# A two-helix minibinder for a DjlA N-terminal domain protein

The target was a co-chaperone DjlA N-terminal domain-containing protein from an unclassified Oleiphilus.

Target sequence: MINALKNWFDELGGSKSTVTDQATANIDLCCFSLMVITASVDSVFDPSERQTIEQLGRDLFDLDNETIAEILKDAKTQAGDSTSLYEFTSLIHEHMSENEKFKLVEGLWKIAFADGQVDKYEEHIIRRVAELIYLDHARFTEARYLAETQSQ

Starting binder sequence: MKLSKEERIKKAIEIFRELREFLIEFFERAREELGDDEEKVKKLKFAVSFLMSIIPFLLIRKLLKN

This is the structural model for those sequences.
């Protein structure tokens, strides 16, 4: 699965086919694509979920409707998680300072607390990110506390 | 003390945009530190893109939660 994601990202940034090739090596395209793949792991999108994802693709990533549709079509074929994500995130650890790691994880907690509550799945995702970037547990907990306090 | 659902979602979208700017700025600095190592730059771009993908995933859950 992680190798499939690497190949897919190479195609996004490479010289092949329409939607991935024309979008350039744009981080926004890669991010939206990963978001859709990750969200597709457990379920098929119903119409309201699809509409929301399409709105995010336009508003947050400035993607056109044709690109969004192609990514949504292709995402049904991707799946899973992988412990080998550490191969990709070791560079984050090497180059991201502890304060930058803390700011990222605090920001994730702030988003998770947006409706006043964090479910266990959201907490798991944020914990996974903190582990992948080597943020220690005390800072992870501190970031959660600060974000929760600011949401109250 | 209690913001409406719409106000909380709007705030979360603002936080996303701030984190996006933060991650793009981090990527640009870290890319310069890597120099001409194209393989590491590709891995860094993937890693940054992955981190950025988590943010809207959390937003989707908030928007779809009822």
């Amino acid at each position: 699965m992680i190798n499939a994601l690497k190949n897919w990202f190479d195609e996004l940034g490479g010289s092949k086919s329409t939607v991935t090739d024309q979008a350039t090596a744009n981080i926004d395209l890669c991010c939206f694509s990963l978001m859709v793949i990750t969200a597709s792991v457990d379920s098929v999108f119903d119409p309201s979920e699809r509409q929301t994802i399409e709105q995010l693709g336009r508003d947050l990533f400035d993607l056109d409707n044709e690109t969004i549709a192609e990514i949504l079509k292709d995402a049904k074929t991707q799946a899973g998680d992988s412990t080998s994500l550490y191969e990709f995130t070791s560079l984050i650890h090497e180059h991201m300072s502890e304060n930058e790691k803390f700011k990222l994880v605090e920001g994730l907690w702030k988003i998770a607390f947006a409706d006043g509550q964090v479910d266990k799945y959201e907490e798991h995702i944020i914990r996974r990110v903190a582990e992948l970037i080597y943020l220690d547990h005390a800072r992870f907990t501190e970031a959660r506390y600060l974000a929760e306090t600011q949401s109250q | 003390m209690k913001l409406s659902k719409e106000e909380r979602i709007k705030k979360a979208i603002e936080i996303f945009r701030e984190l996006r700017e933060f991650l793009i700025e981090f990527f640009e600095r870290a890319r310069e530190e890597l120099g001409d190592d194209e393989e590491k730059v590709k891995k860094l771009k993937f890693a940054v893109s992955f981190l950025m993908s988590i943010i809207p995933f959390l937003l989707i859950r908030k928007l779809l939660k009822n």

Every structure and binding effect described here was computed, not measured.

## The middle and end of helix 2

Mutant 1 changed I to Y at position 15 and L to F at position 23 in the binder's helix 1, and L to M at position 58 in helix 2. These mutations were expected to leave the complex about as strong as before. Y15 and F23 retained most of the old contacts, while M58 traded target L108 and E122 for A112 and I125. The surfaces remained largely nonpolar, which may explain the tolerance. The starting design stayed the running best.

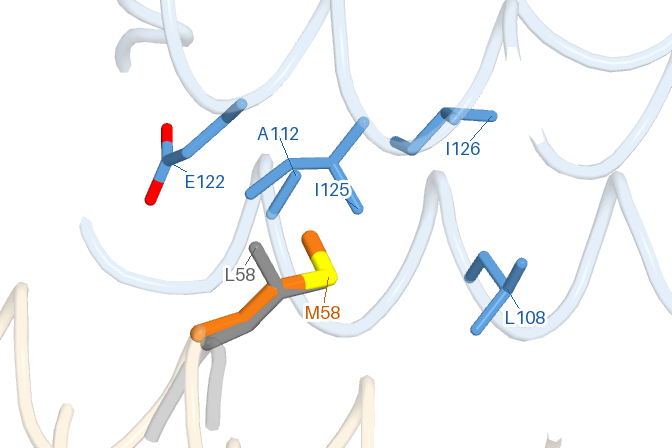
L to M at position 58 near target L108, A112 and I125, with the old binder laid onto the new pose, the old side chain gray, the new one orange and target residues blue. Throughout, dashed lines are the polar contacts of just the one model drawn; the description keeps to bonds found in a majority of the models.

Mutant 2 changed K to I at position 45, S to L at position 53 and L to N at position 58, all in helix 2. In the model, the set appeared highly detrimental to binding. I45 gained target F9 and I27, and L53 kept the serine's neighbors. N58 hydrogen-bonded to target E122 but left L108 and I126, so a polar group probably replaced useful hydrophobic contact.

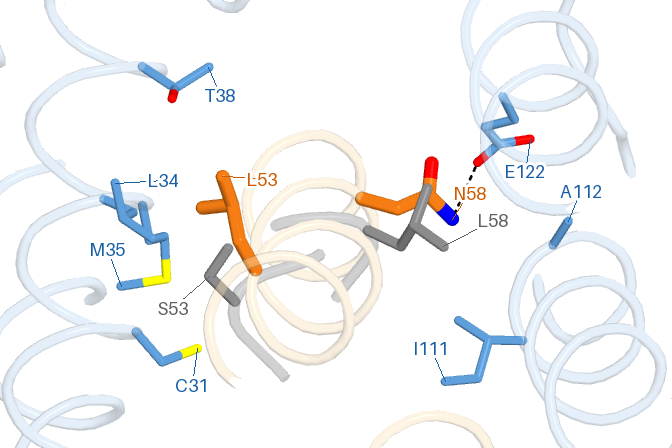
S to L at position 53 and L to N at position 58, with target C31, L34, M35 and E122.

Mutant 3 changed F to R at position 22 and A to H at position 30 in helix 1, and K to N at position 65 at the end of helix 2. The computed result was much weaker binding. Binder F22 had covered target E100, K103 and L104, whereas arginine met only the like-charged K103. N65 lost the salt bridges to target D115 and D119. A new hydrogen bond from H30 to the target H95 backbone apparently could not compensate.

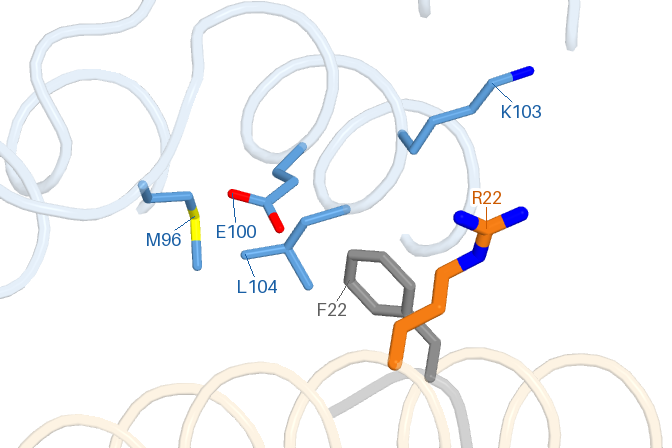
F to R at position 22, with target E100, K103 and L104.

Mutant 4 changed K to E at position 43, P to L at position 56 and K to R at position 65, all in helix 2. These were predicted to render the binder more potent. Binder L56 added target C31 and F32 to the proline's contacts with M35 and F61, and removing a proline may also have steadied the helix. E43 paired with target K6, replacing a bridge to E87, and R65 added a bridge to target E122. Any of these could have contributed, and all were carried into the new running best.

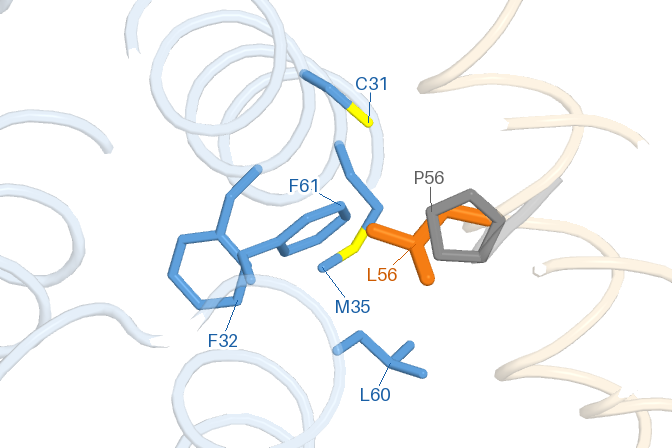
P to L at position 56, with target C31, F32, M35 and F61.

## Nonpolar faces of the two helices

Mutant 5 changed R to N at position 20 and F to K at position 22 in helix 1, and A to W at position 47 in helix 2. The model's best guess was that binding weakened greatly. N20 lost the salt bridge to target D28, and K22 found no lasting partner. W47 kept target I92 but lost F88, and the binder shifted, perhaps because tryptophan overfilled the alanine's space. The running best was retained.

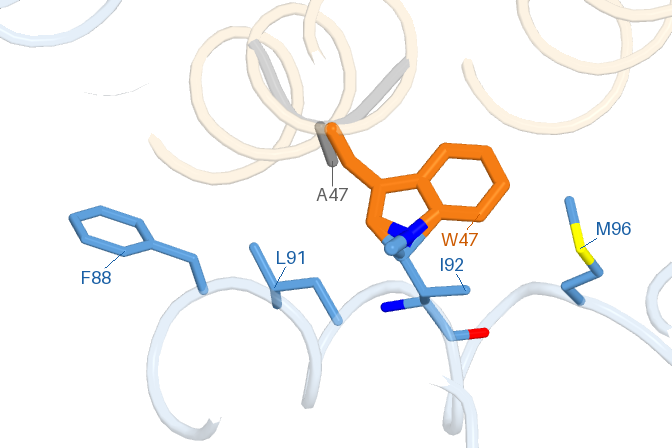
A to W at position 47 near target F88 and I92, with the old binder laid onto the new pose.

Mutant 6 changed R to T at position 8 in helix 1, and L to E at position 44 and F to R at position 46 in helix 2. A much weaker complex was expected. Binder F46 had nestled among target I2, K6, F9, L34 and F88, and arginine abandoned them to pair with E87. E44 placed a charge against target L91, while T8 stayed near A114. The vacated hydrophobic pocket was a likely cost.

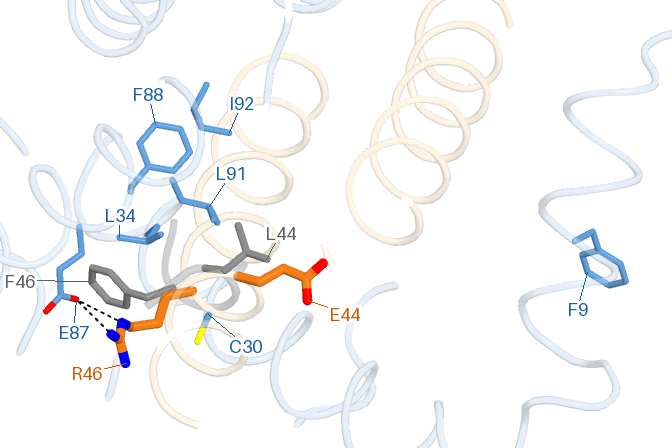
F to R at position 46 and L to E at position 44, with target F9, L34, E87, F88 and L91.

Mutant 7 changed F to L at position 16 in helix 1, and E to F at position 43 and L to A at position 51 in helix 2. The computed effect appeared strongly detrimental. L16 no longer reached target L60 and F61, and A51 lost I92 and only grazed L104. F43 lay against target E87 and L91 but gave up the K6 salt bridge. The smaller side chains probably left gaps in the interface.

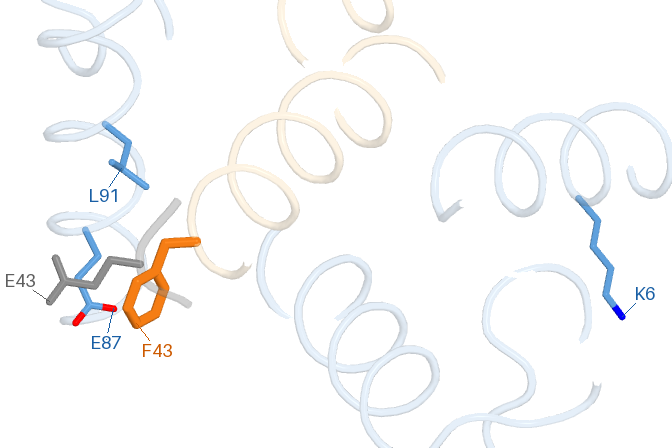
E to F at position 43, with target K6, E87 and L91.

Mutant 8 changed I to V at position 13 in helix 1, and M to K at position 52 and R to H at position 65 in helix 2. Computation gave far weaker binding. Binder I13 had contributed little contact, but M52 had rested against target I27 and C31, which lysine left for a bridge with D28. H65 lost all the arginine's salt bridges, consistent with a need for a long cation there.

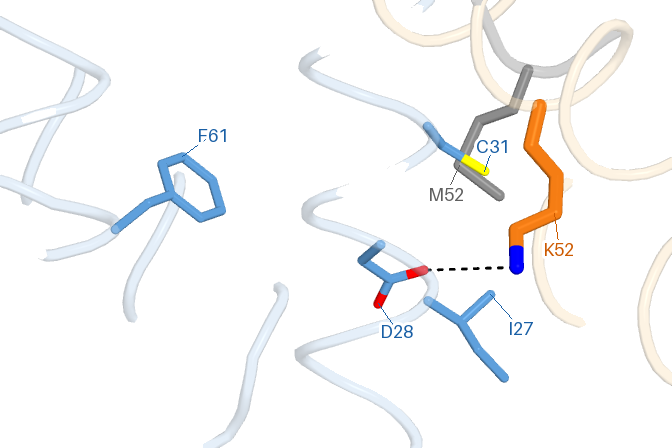
M to K at position 52, with target I27, D28 and C31.

## The acidic loop and the flanks of helix 1

Mutant 9 changed I to Y at position 15 in helix 1, and K to Y at position 62 and L to R at position 64 in helix 2. These rendered the binder less potent in the prediction. Binder K62 had hydrogen-bonded to the backbone of target A112 and Q117 and bridged to D115 and E122; tyrosine merely leaned on A114 and D115. R64 paired with target E49 but lost T52. Since Y15 had been tolerated in mutant 1, the lost lysine network was the leading suspect.

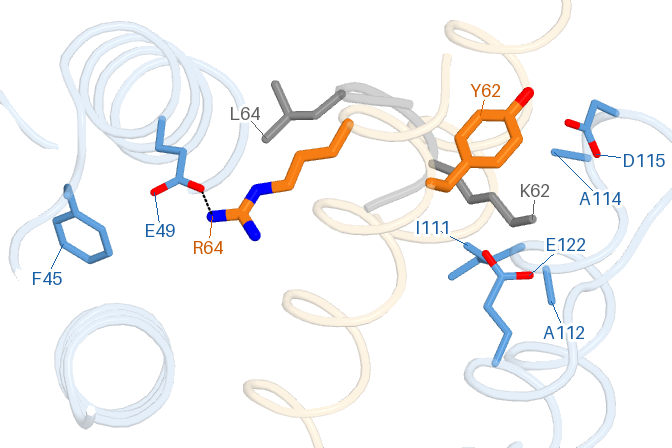
K to Y at position 62 and L to R at position 64, with target E49, A112, D115 and E122.

Mutant 10 changed L to I at position 19 in helix 1, and L to Y at position 44 and F to R at position 46 in helix 2. The modelled best guess was a large loss of binding. I19 added target I111, and Y44 hydrogen-bonded to target H95. R46, however, retained only target F88 from the phenylalanine's pocket, again suggesting that a charge suited this site poorly.

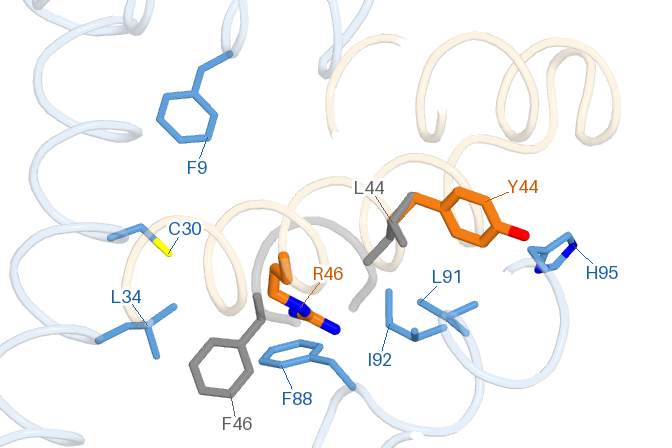
F to R at position 46 and L to Y at position 44, with target F9, L34, F88 and H95.

Mutant 11 changed R to A at position 8, R to Y at position 20 and F to Y at position 22, all in helix 1. These were expected to weaken the complex. A8 met target D115 instead of A114, Y20 exchanged the target D28 salt bridge for contact with L12, and Y22 lost target L104. Binder F16 also left target L60 and F61, suggesting that helix 1 had been unseated.

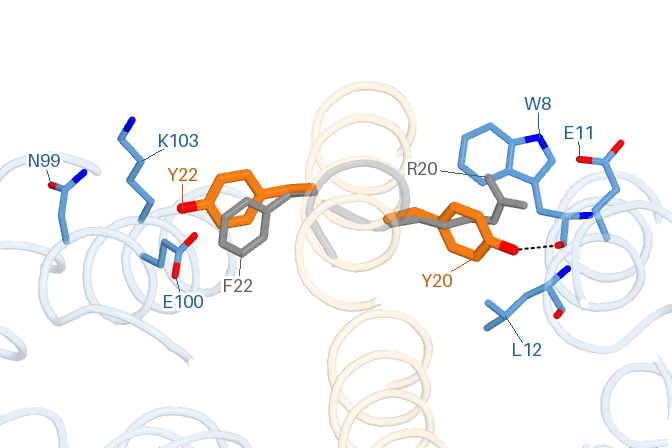
R to Y at position 20 and F to Y at position 22 near target L12, E100 and K103, with the old binder laid onto the new pose.

Mutant 12 changed R to K at position 8 and R to K at position 17 in helix 1, and I to A at position 55 in helix 2. In the model, these appeared beneficial to binding. K8 touched target D115 rather than A114, and K17 settled against target L60. A55 made less contact than isoleucine, yet binder F16 gained target I111 and binder L19 gained L104. The smaller residue may have let helix 1 approach more closely, though no mutant isolated it. This became the running best.

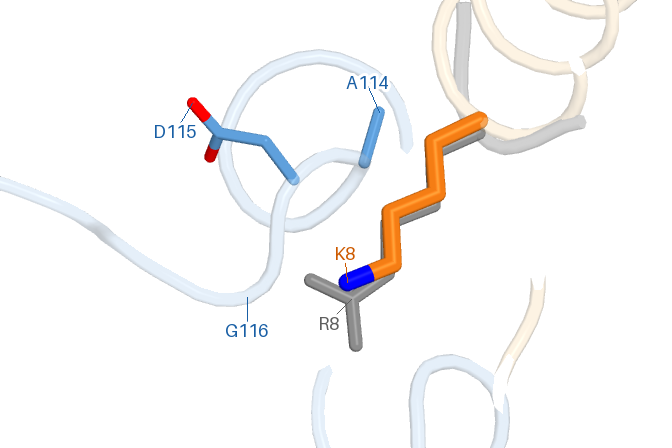
R to K at position 8, with target A114 and D115.

## Pockets along helix 2

Mutant 13 changed F to Y at position 46, L to F at position 56 and L to V at position 63, all in helix 2. Computed binding was essentially unaltered. Y46 kept its ring beside target F9, losing I2 and L34 but hydrogen-bonding to D10 and the K6 backbone. F56 added target L56 and L60, and V63 kept the leucine's contacts. The extra interactions brought no clear gain, so the running best stood.

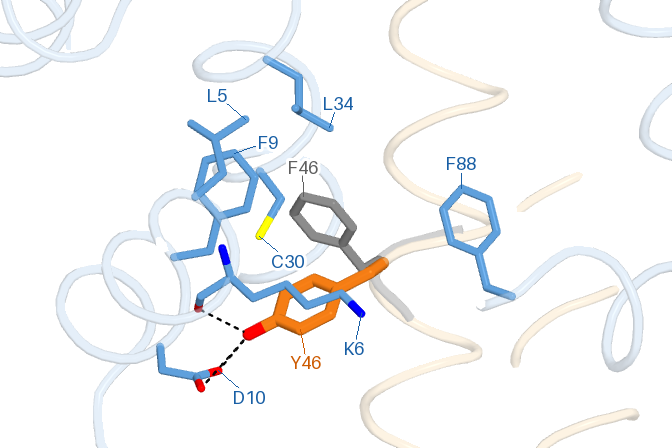
F to Y at position 46, with target K6, F9, D10 and C30.

Mutant 14 changed K to R at position 11 in helix 1, and K to A at position 45 and L to I at position 63 in helix 2. The binder was predicted to be neither more nor less potent. Binder position 11 still only brushed target Q150, A45 kept target I27 and added F9, and I63 kept target L56 while losing T52. These positions seemed to allow some latitude.

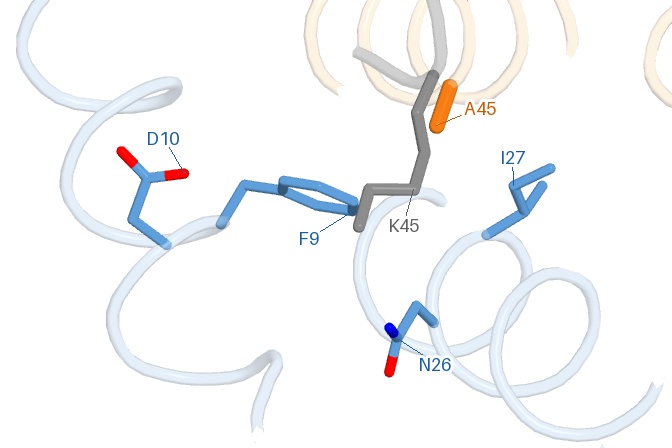
K to A at position 45, with target F9 and I27.

Mutant 15 changed L to V at position 19 and F to Q at position 26 in helix 1, and I to T at position 54 in helix 2. The model's guess was roughly unchanged binding. V19 lost target L104, T54 lost target L108, and Q26 gave up most of the ring's contact with target I92, H95 and M96. The contacts did not explain why these losses were tolerated.

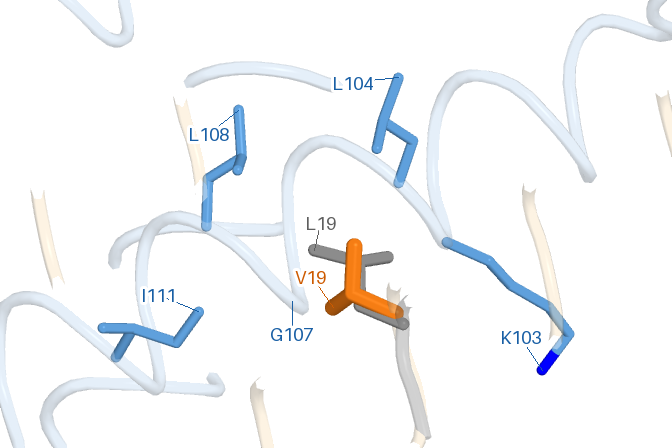
L to V at position 19, with target L104 and G107.

Mutant 16 changed L to W at position 44, S to F at position 49 and L to V at position 58, all in helix 2. These were expected to weaken the complex severely. W44 spread from target L91 onto I92 and H95, and F49 from target C30 onto F9 and I27. However, the shorter V58 left target L108, E122 and I126 for I111 and A112, and binder F16 lost target L60 and F61. Both crowding and the loss of reach at position 58 were plausible causes.

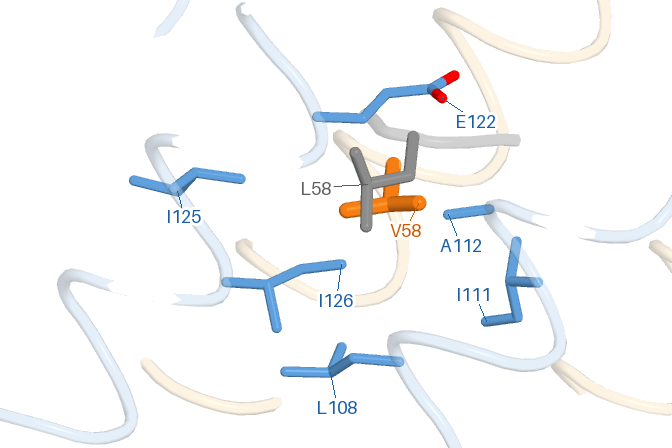
L to V at position 58, with target L108, I111, A112 and I126.

## Polar edges and their neighboring pockets

Mutant 17 changed R to K at position 29 and E to D at position 33 in helix 1, and K to Y at position 42 in helix 2. The set appeared inconsequential for predicted binding. K29 preserved the bridge to target E100, but both K29 and D33 lost hydrogen bonds to target H95. Y42 replaced a bridge to target D10 with contact to K6. Such edge interactions may be worth little when water competes for them.

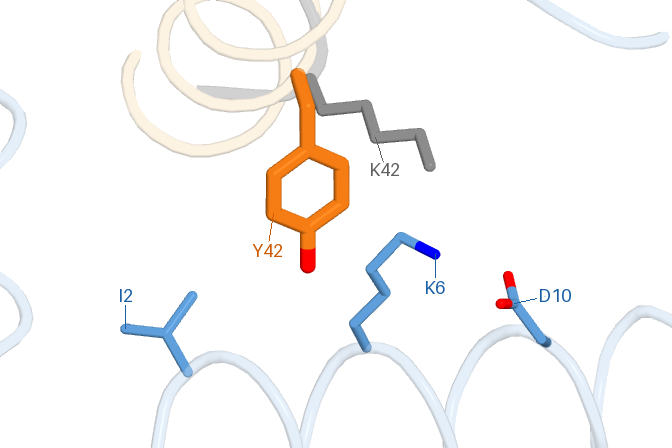
K to Y at position 42, with target K6 and D10.

Mutant 18 changed F to I at position 46, S to Q at position 53 and L to P at position 56, all in helix 2. Computed binding was far weaker. I46 left the target F9 pocket and only skimmed S82, T83 and F88, suggesting that hydrophobicity alone was not enough there. Q53 kept only target L34, and P56 lost target F32, M35 and F61.

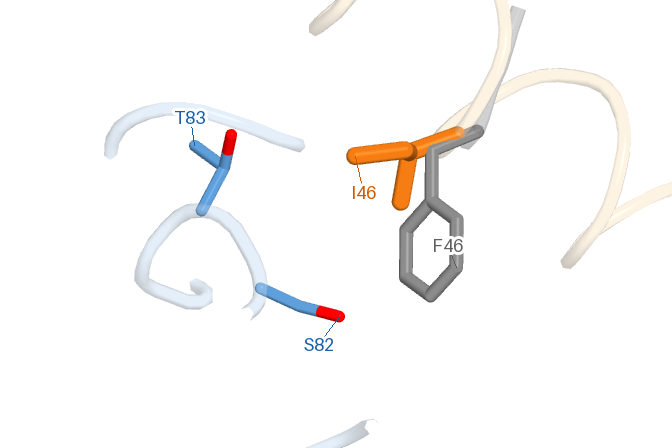
F to I at position 46 near target S82 and T83, with the old binder laid onto the new pose.

Mutant 19 changed E to G at position 33 in helix 1, and K to R at position 62 and R to K at position 65 in helix 2. These left the binder about equally potent in the prediction. G33 dispensed with the hydrogen bond to target H95. R62 reproduced the lysine's whole network, and K65 kept a bridge to target D115, so either long cation seemed adequate at these positions.

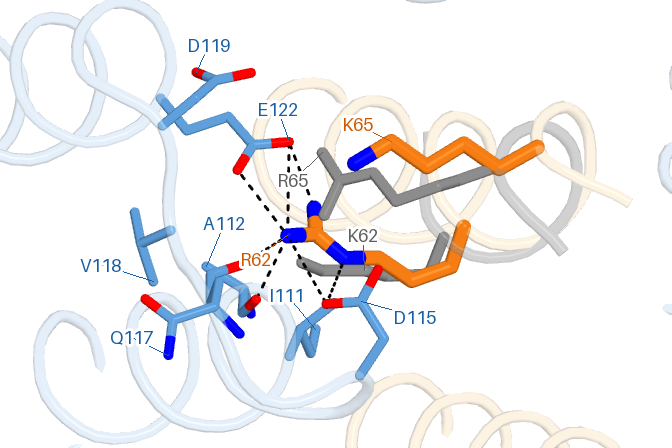
K to R at position 62 and R to K at position 65, with target A112, D115, Q117 and E122.

## What the target asks of a binder

The overall best was mutant 12, which carried K8, K17, E43, A55, L56 and R65 and was predicted to bind far better than the starting design.

Final binder sequence: MKLSKEEKIKKAIEIFKELREFLIEFFERAREELGDDEEKVKELKFAVSFLMSIALFLLIRKLLRN

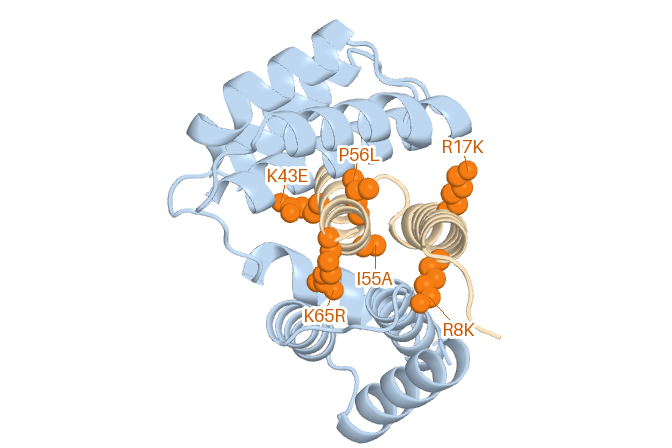
The final complex, with the target pale blue, the binder pale orange and side chains differing from the start as orange spheres.

Because mutations came in groups, each positional preference was an inference. The predictions favored a hydrophobic core on binder helix 2: an aromatic ring at position 46 beside target F9, leucine or phenylalanine at 56 against target F32, M35 and F61, and leucine or methionine at 58 near target I126. They also favored keeping binder F16, F22, L44, L51 and M52 on their largely nonpolar patches, with small residues at 47, 49, 53 and 55.

Around that core, the predictions favored lysine or arginine at binder positions 62 and 65, facing target D115, D119 and E122, and keeping binder R20 opposite target D28. Binder positions 33 and 63 were more forgiving. The changes to avoid were charged or polar groups in the main hydrophobic pockets, added bulk at the small positions, proline at 56, and loss of the positive charges beside the target's acidic loop.